# Substitutions in a nanobody against a Fic family protein

The target was a Fic family protein from Lachnospiraceae.

Target sequence: MFGGGAILAFCSLPHSKAEIAEHCGYKSTKNFTKKYLRPLLDSGALNMTVPDKPNSRNQKYIAAHTK

Starting nanobody, numbered sequentially along the chain: QVQLQESGGGLVQAGGSLRLSCAASGTISSIYPMGWYRQAPGKQREWVAGIYSNGNTVYADFVKGRFTISRDNAKNTVFLQMNSLKPEDTAVYYCNRMAGYRGFKRNPWGKGTQVTVSS

Predicted structure:
């Protein structure tokens, strides 16, 4: 289960971009934010823990809701 | 648009407790995931805790069981019970929807409520 659903399931707890990429089996974080995280952020399904600075080195992501 | 009023902050000694409240217009506490955020002087605003539509809760690692987020749907209010407060908890605390109508950054922030923890 890759893509948006896998990311949202993993982010039931806050995780960094690197942790998400690794857990979901992505080999590189290049373009990862643009391709996989940005659509979820734009839809509101995923939230940032440092909302005012999207490129923060301390950024983590958590799902906006759970099942 | 959701209007938010944070309250309950104050000055407490380390080890003390405070209960923050977030009153919102409309029906936010039963429909939308809500979160508490904080901003310490010179730092970026950071997520502290969240409560989802189904009532499940999630906390930032630094909370370590000291805070409890809850909500009262009848009063359209979200709470943050803060126990075992430390000086590093000193910040302005804000509540907001964790996911807004067009994404999280489109929801305006309230004025927040100041929490000051002295040693």
């Amino acid at each position: 289960m890759f893509g948006g659903g896998a990311i949202l399931a993993f982010c039931s707890l806050p995780h960094s971009k690197a942790e998400i990429a690794e857990h979901c089996g992505y080999k590189s974080t290049k373009n990862f934010t643009k391709k996989y995280l940005r659509p979820l952020l734009d839809s509101g399904a995923l939230n940032m823990t440092v909302p005012d600075k999207p490129n923060s080195r301390n950024q983590k992501y958590i799902a906006a809701h759970t099942k | 648009q959701v209007q938010l009023q944070e309250s309950g902050g104050g000055l407490v000694q380390a080890g003390g407790s405070l209960r923050l409240s977030c009153a919102a217009s409309g029906t936010i506490s039963s429909i939308y995931p809500m979160g508490w955020y904080r901003q310490a002087p010179g730092k970026q605003r950071e997520w502290v805790a969240g409560i989802y539509s189904n009532g499940n809760t999630v906390y930032a690692d630094f909370v370590k069981g000291r805070f409890t987020i809850s909500r009262d749907n009848a009063k359209n209010t979200v709470f943050l019970q803060m126990n075992s407060l430390k000086p590093e908890d000193t910040a302005v605390y804000y509540c907001n929807r964790m996911a807004g109508y067009r994404g999280f950054k489109r929801n305006p922030w309230g004025k927040g409520t100041q929490v000051t923890v002295s040693s």

All structures were computed rather than measured, so every binding effect should be read as a prediction.

## Round 1: P33S

Against the starting design, the P33S variant won on predicted affinity. In CDR1, proline had rested against target A64 and H65. Serine instead formed a hydrogen bond to the A64 backbone, which a proline side chain cannot do. That bond probably outweighed the lost packing, including that of binder R45 on target D52. The variant became the current lead.

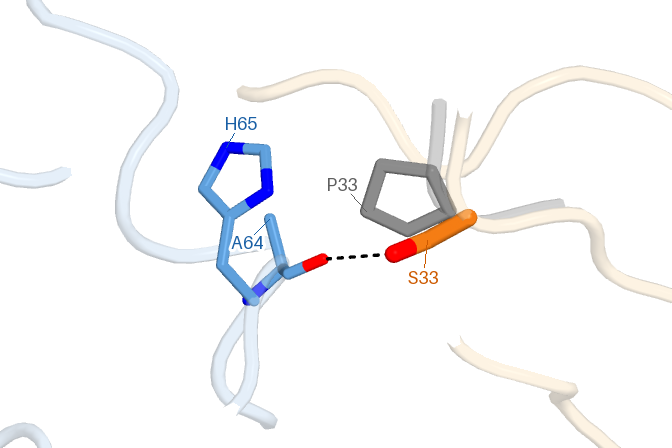
P33S beside target A64 and H65, with the old side chain in gray, the new one in orange and target residues in blue. Here and below, any dashes link polar atoms that lie close in one sampled model; a bond that most other predictions lack is treated as absent in the text.

## Round 2: V58F

Had V58F been adopted, the target would have been held far more weakly, according to the prediction. This CDR2 valine lay against target L13 and I62. The phenylalanine variant could not be placed reliably, so its contacts were uncertain, but the ring may have been too large for that hydrophobic patch. V58 stayed.

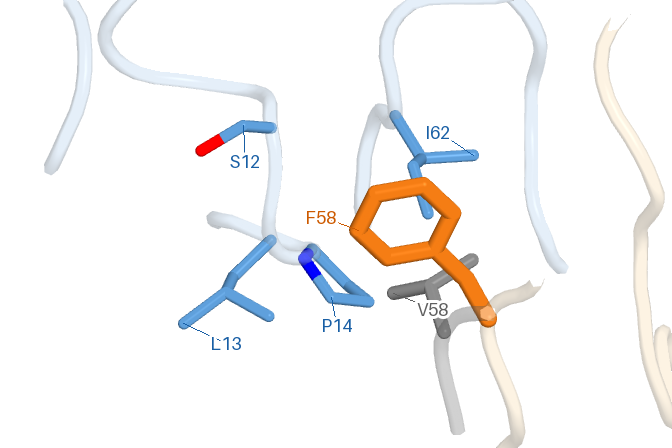
V58F with target S12, L13, P14 and I62.

## Round 3: R102P

Checked in silico, R102P looked like a severe downgrade. The CDR3 arginine had leaned on target D42, whereas the proline variant had no dependable pose. Proline removes the positive charge and restricts the backbone, and either effect could have unsettled the loop. The substitution was dropped.

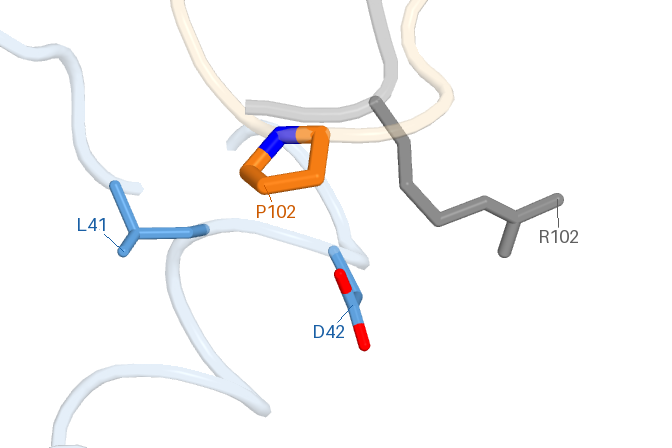
R102P laid onto the earlier design's pose, with target L41 and D42.

## Round 4: R102K

With the current lead as the baseline, R102K left predicted affinity about level. Lysine met target D42 as arginine had, suggesting that either long, positive side chain suited this acidic neighbor. The lead kept R102.

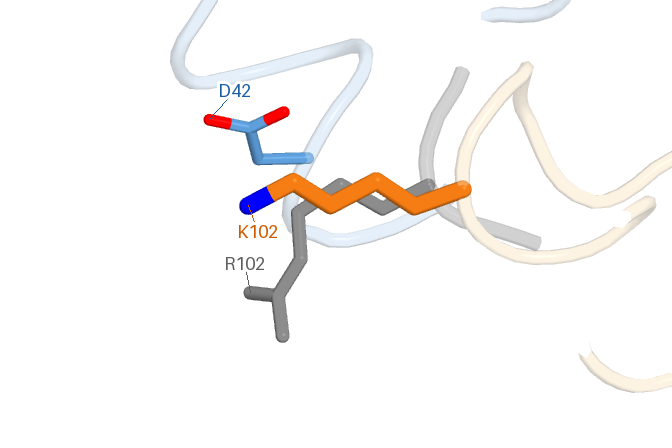
R102K next to target D42.

## Round 5: Y52Q

Against the current lead, the Y52Q variant lost heavily on computed affinity. The CDR2 tyrosine had hydrogen-bonded to the backbone of target A63 while lying along A64, H65 and T66. Glutamine kept the bond but packed only against H65.

The pose also shifted: binder M98 reached target N47, while binder Y101 and R102 left target L41 and D42. The hydrogen bond alone was apparently insufficient without the broader packing, and Y52 was retained.

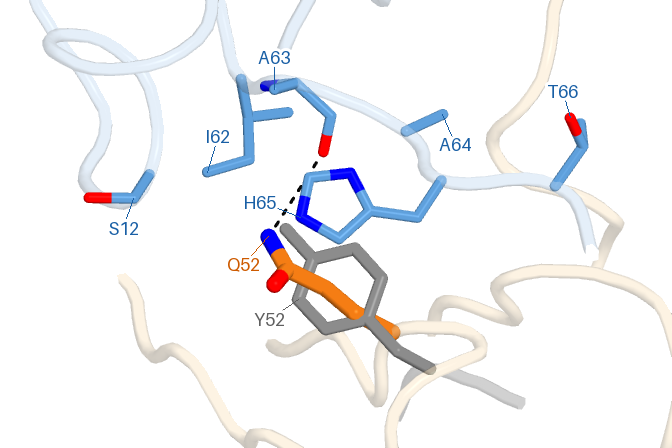
Y52Q with target S12 and I62 through T66.

## Round 6: G100L

Had G100L been adopted, the modelled grip on the target would have been about equally tight. In CDR3, the glycine's backbone hydrogen bond to target N47 gave way to leucine packing against N47 and P51. Binder R106 gained a salt bridge to target D52, but binder Y101 and R102 lost their hold on target L41 and D42. Gains and losses seemed to cancel, and the lead was unchanged.

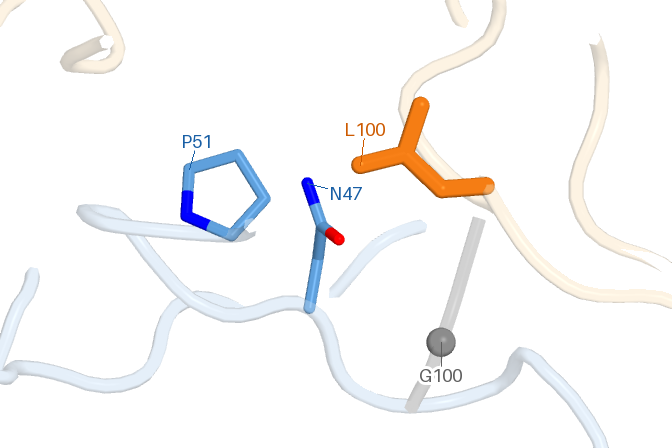
G100L with target N47 and P51, the old binder laid onto the new pose.

## Round 7: A99G and F104G

Checked in silico, A99G with F104G looked like an upgrade. Both lay in CDR3. A99 had only grazed target N47, whereas G99 hydrogen-bonded to it through the backbone. F104 had no consistent partner in the current lead, and G104 just brushed target D42.

Binder R45 and M98 gained packing on target D52 and N47, respectively. Lost were the packing of binder V58 on target L13, the salt bridge from binder D61 to target K60, and the backbone bond from binder Y101 to target L41. Glycine's flexibility may have let the loop settle against N47, although neither substitution could be credited alone. Both were carried forward.

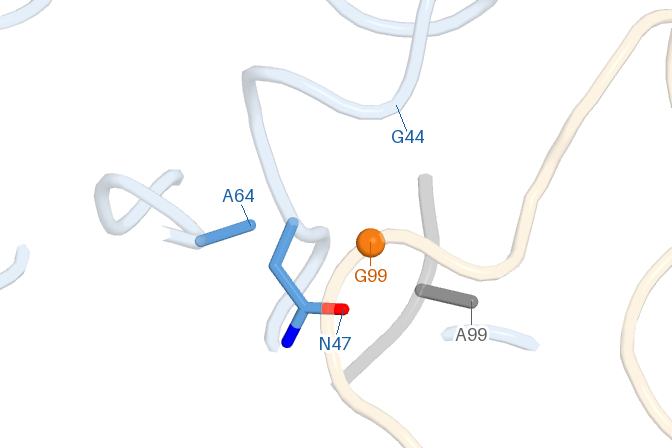
A99G with target G44, N47 and A64.

## Round 8: V58I and Y101I

With the current lead as the baseline, V58I with Y101I lowered predicted affinity. V58 had packed against target I62, but isoleucine only skimmed S12, L13, P14 and I62. In CDR3, Y101 had covered target L41 and M48, while its replacement scarcely reached D42. Binder M98 also lost target A64. Looser packing at either substituted site could have been responsible, and the pair was discarded.

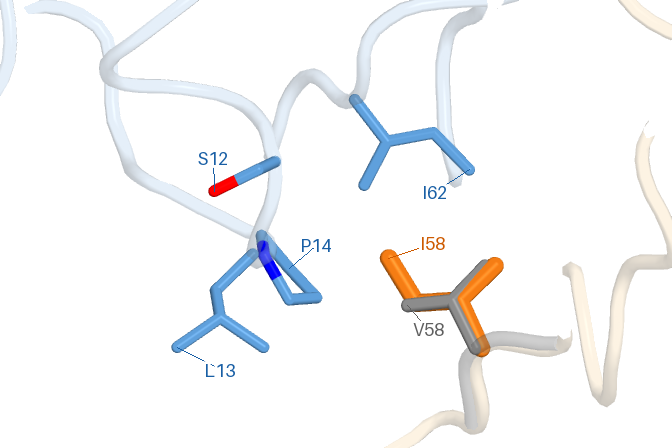
V58I with target S12, L13, P14 and I62.

## Round 9: Y52R

Against the current lead, the Y52R variant won on modelled affinity. Arginine preserved the bond to the target A63 backbone and the packing along A64, H65 and T66. It also reached target S12, touching it and bonding to its backbone. A long side chain tipped with hydrogen-bond donors plausibly suited the backbone carbonyls of these separate segments.

Nearby, binder S33 gained a hydrogen bond to target H65, and binder N54 exchanged packing on target T66 for a bond to its backbone. Binder V58 regained target L13, though binder Y101 lost target L41. Y52R joined the lead.

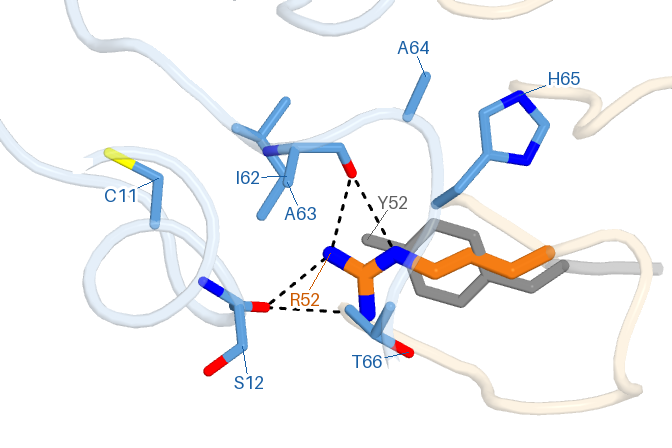
Y52R with target C11, S12 and I62 through T66.

## Round 10: M98W and G103Y

Had M98W and G103Y been adopted, the target would have been held about as tightly, by prediction. In CDR3, tryptophan covered target N47, I62 and A64 just as methionine had. G103 had grazed target D42, and tyrosine found no stable partner.

Binder Y37 and G99 lost their hydrogen bonds to target N47. G99 bonded to the target G44 backbone instead, and binder Y101 settled on target S43 and G44. The added bulk seemed only to redistribute contacts, so neither substitution was kept.

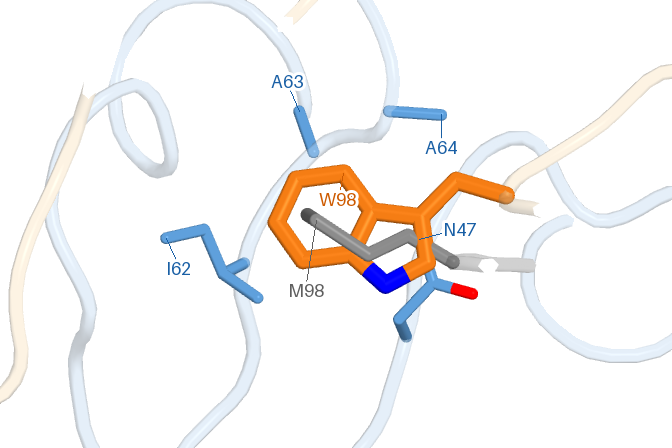
M98W with target N47, I62, A63 and A64.

## Round 11: S33K and N56D

Checked in silico, S33K with N56D looked like a downgrade. Lysine kept a hydrogen bond to target H65 and packed on A64 and H65, but bonded to the backbone of G44 instead of A64. CDR2 position 56 made only glancing contact with target T66 before and after.

Binder N54 lost its bond to target T66, and binder M98 left target I62. The longer lysine may have displaced its neighbors, though the aspartate's charge could also have mattered. The lead stood.

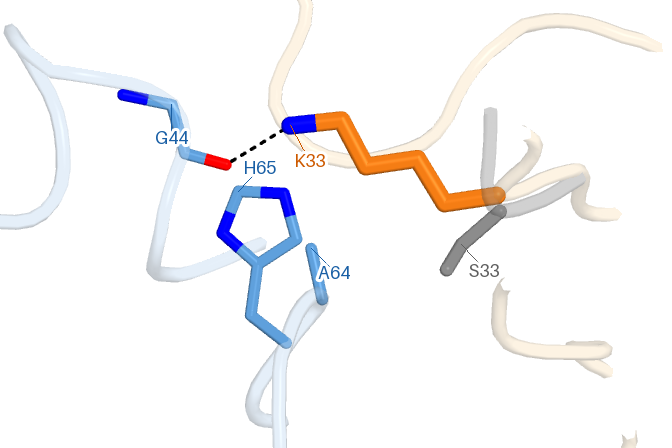
S33K with target G44, A64 and H65.

## Round 12: S33K and R102I

With the current lead as the baseline, S33K with R102I sharply lowered computed affinity. Lysine again bonded to the target G44 backbone and lay on A64 and H65, now without the H65 hydrogen bond. Binder R52 lost its packing on target H65, and binder N54 its bond to target T66.

Position 102 only brushed target D42 as either residue, so the contacts did not fully explain the size of the drop. Losing a positive charge near D42 may have contributed. Both substitutions were rejected.

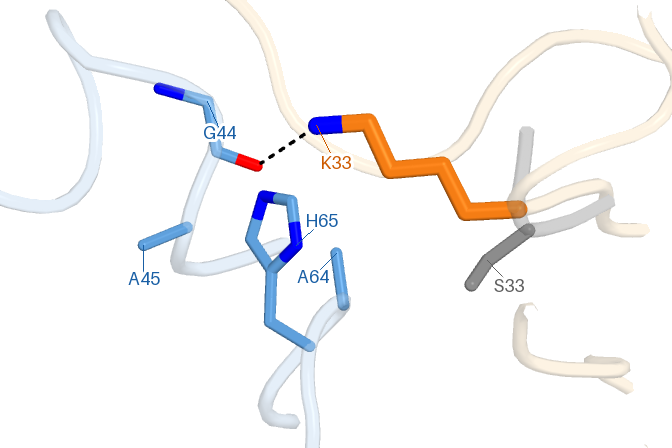
S33K with target G44, A45, A64 and H65.

## Round 13: R52L

Against the current lead, the R52L variant lost by a wide margin on predicted affinity. Of arginine's contacts, leucine retained only the packing on target T66. Shorter and nonpolar, it could not bond to the backbone of target S12 or A63, which probably explained much of the decline. The bonds from binder S33 to target H65 and binder N54 to target T66 also disappeared. R52 stayed.

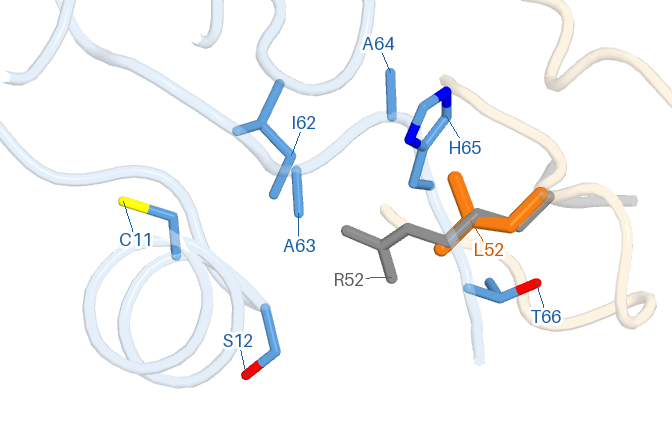
R52L with target C11, S12 and I62 through T66.

## Round 14: I31N

Had I31N been adopted, the expected hold on the target would have been much the same. Isoleucine and asparagine alike made only faint contact with target H65, so this CDR1 position was probably too peripheral for its polarity to matter. The lead kept I31.

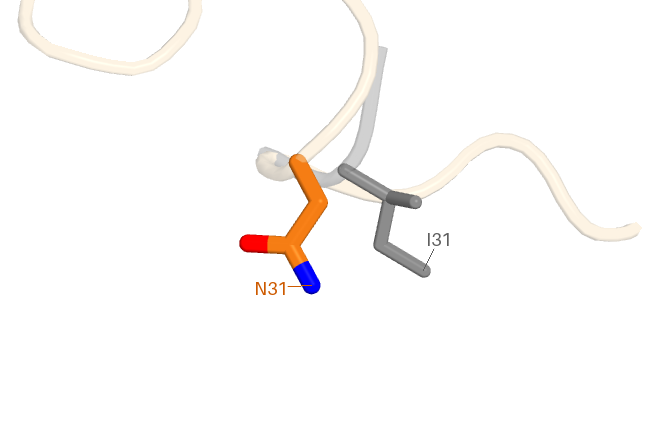
I31N, with no target residue close enough to be drawn.

## Round 15: R52W and R102K

Checked in silico, R52W with R102K looked like a step down. Tryptophan packed on target S12, I62, H65 and T66 and bonded to the A63 backbone, but lacked arginine's bond to S12. Binder S33 and N54 lost their bonds to target H65 and T66, although binder G104 gained a backbone bond to target D42.

K102 grazed D42 as arginine had and had been neutral in round 4, making R52W the likelier cause. Neither was kept.

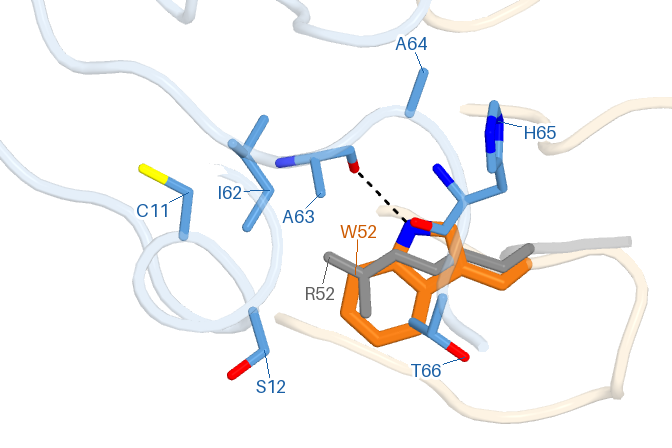
R52W with target C11, S12 and I62 through T66.

## Round 16: R52Y and R102K

With the current lead as the baseline, R52Y with R102K lowered modelled affinity. Tyrosine kept the contacts along target A63 to T66 but did not engage S12, while position 102 still just brushed target D42. Binder N54 returned from bonding with target T66 to packing on it, and binder M98 lost target I62. This mirrored round 9 and again pointed to the value of arginine's reach. The lead was unchanged.

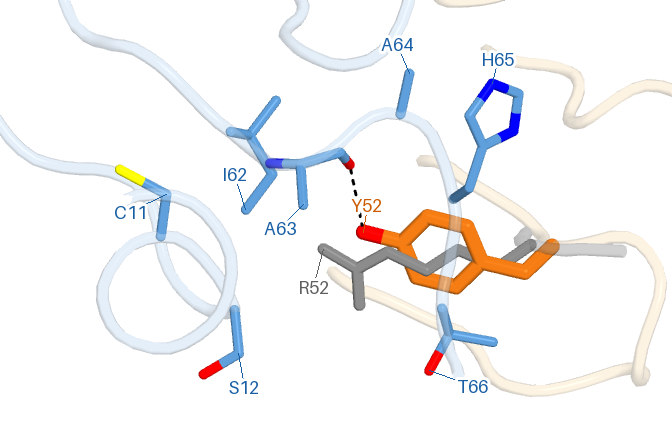
R52Y with target C11, S12 and I62 through T66.

## The final design and what the target favored

The best design was the lead from round 9, carrying P33S, Y52R, A99G and F104G. It was predicted to bind far better than the starting nanobody, and its interface was modelled with confidence.

Final sequence: QVQLQESGGGLVQAGGSLRLSCAASGTISSIYSMGWYRQAPGKQREWVAGIRSNGNTVYADFVKGRFTISRDNAKNTVFLQMNSLKPEDTAVYYCNRMGGYRGGKRNPWGKGTQVTVSS

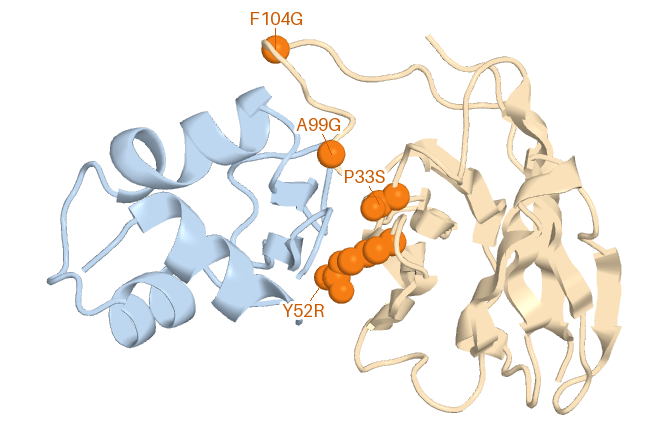
The whole final complex, with the target in pale blue, the binder in pale orange and side chains that differ from the start as orange spheres.

The predictions favored a binder that hydrogen-bonded to the target's exposed backbone. At position 52 this meant a long donor that also packed broadly, with arginine bridging target S12 and A63. A small polar serine at 33 engaged target A64 and H65, and binder N54 bonded to target T66.

A compact valine at 58 suited target L13 and I62, while methionine at 98, or tryptophan in a paired substitution, covered target N47, I62 and A64. Glycines at 99 and 104 were favored as a pair, and either arginine or lysine served at 102. Framework residues Y37, Q44, R45, W47 and W109, with R106 in CDR3, held the target stretch from N47 to K53 through packing, hydrogen bonds and a salt bridge, though none was varied.

The predictions argued against glutamine or leucine at 52, phenylalanine at 58 and proline at 102, and aromatic residues at 52 appeared inferior to arginine. Lysine at 33, aspartate at 56 and isoleucine at 58, 101 or 102 also warranted caution, although each was tested only alongside another substitution.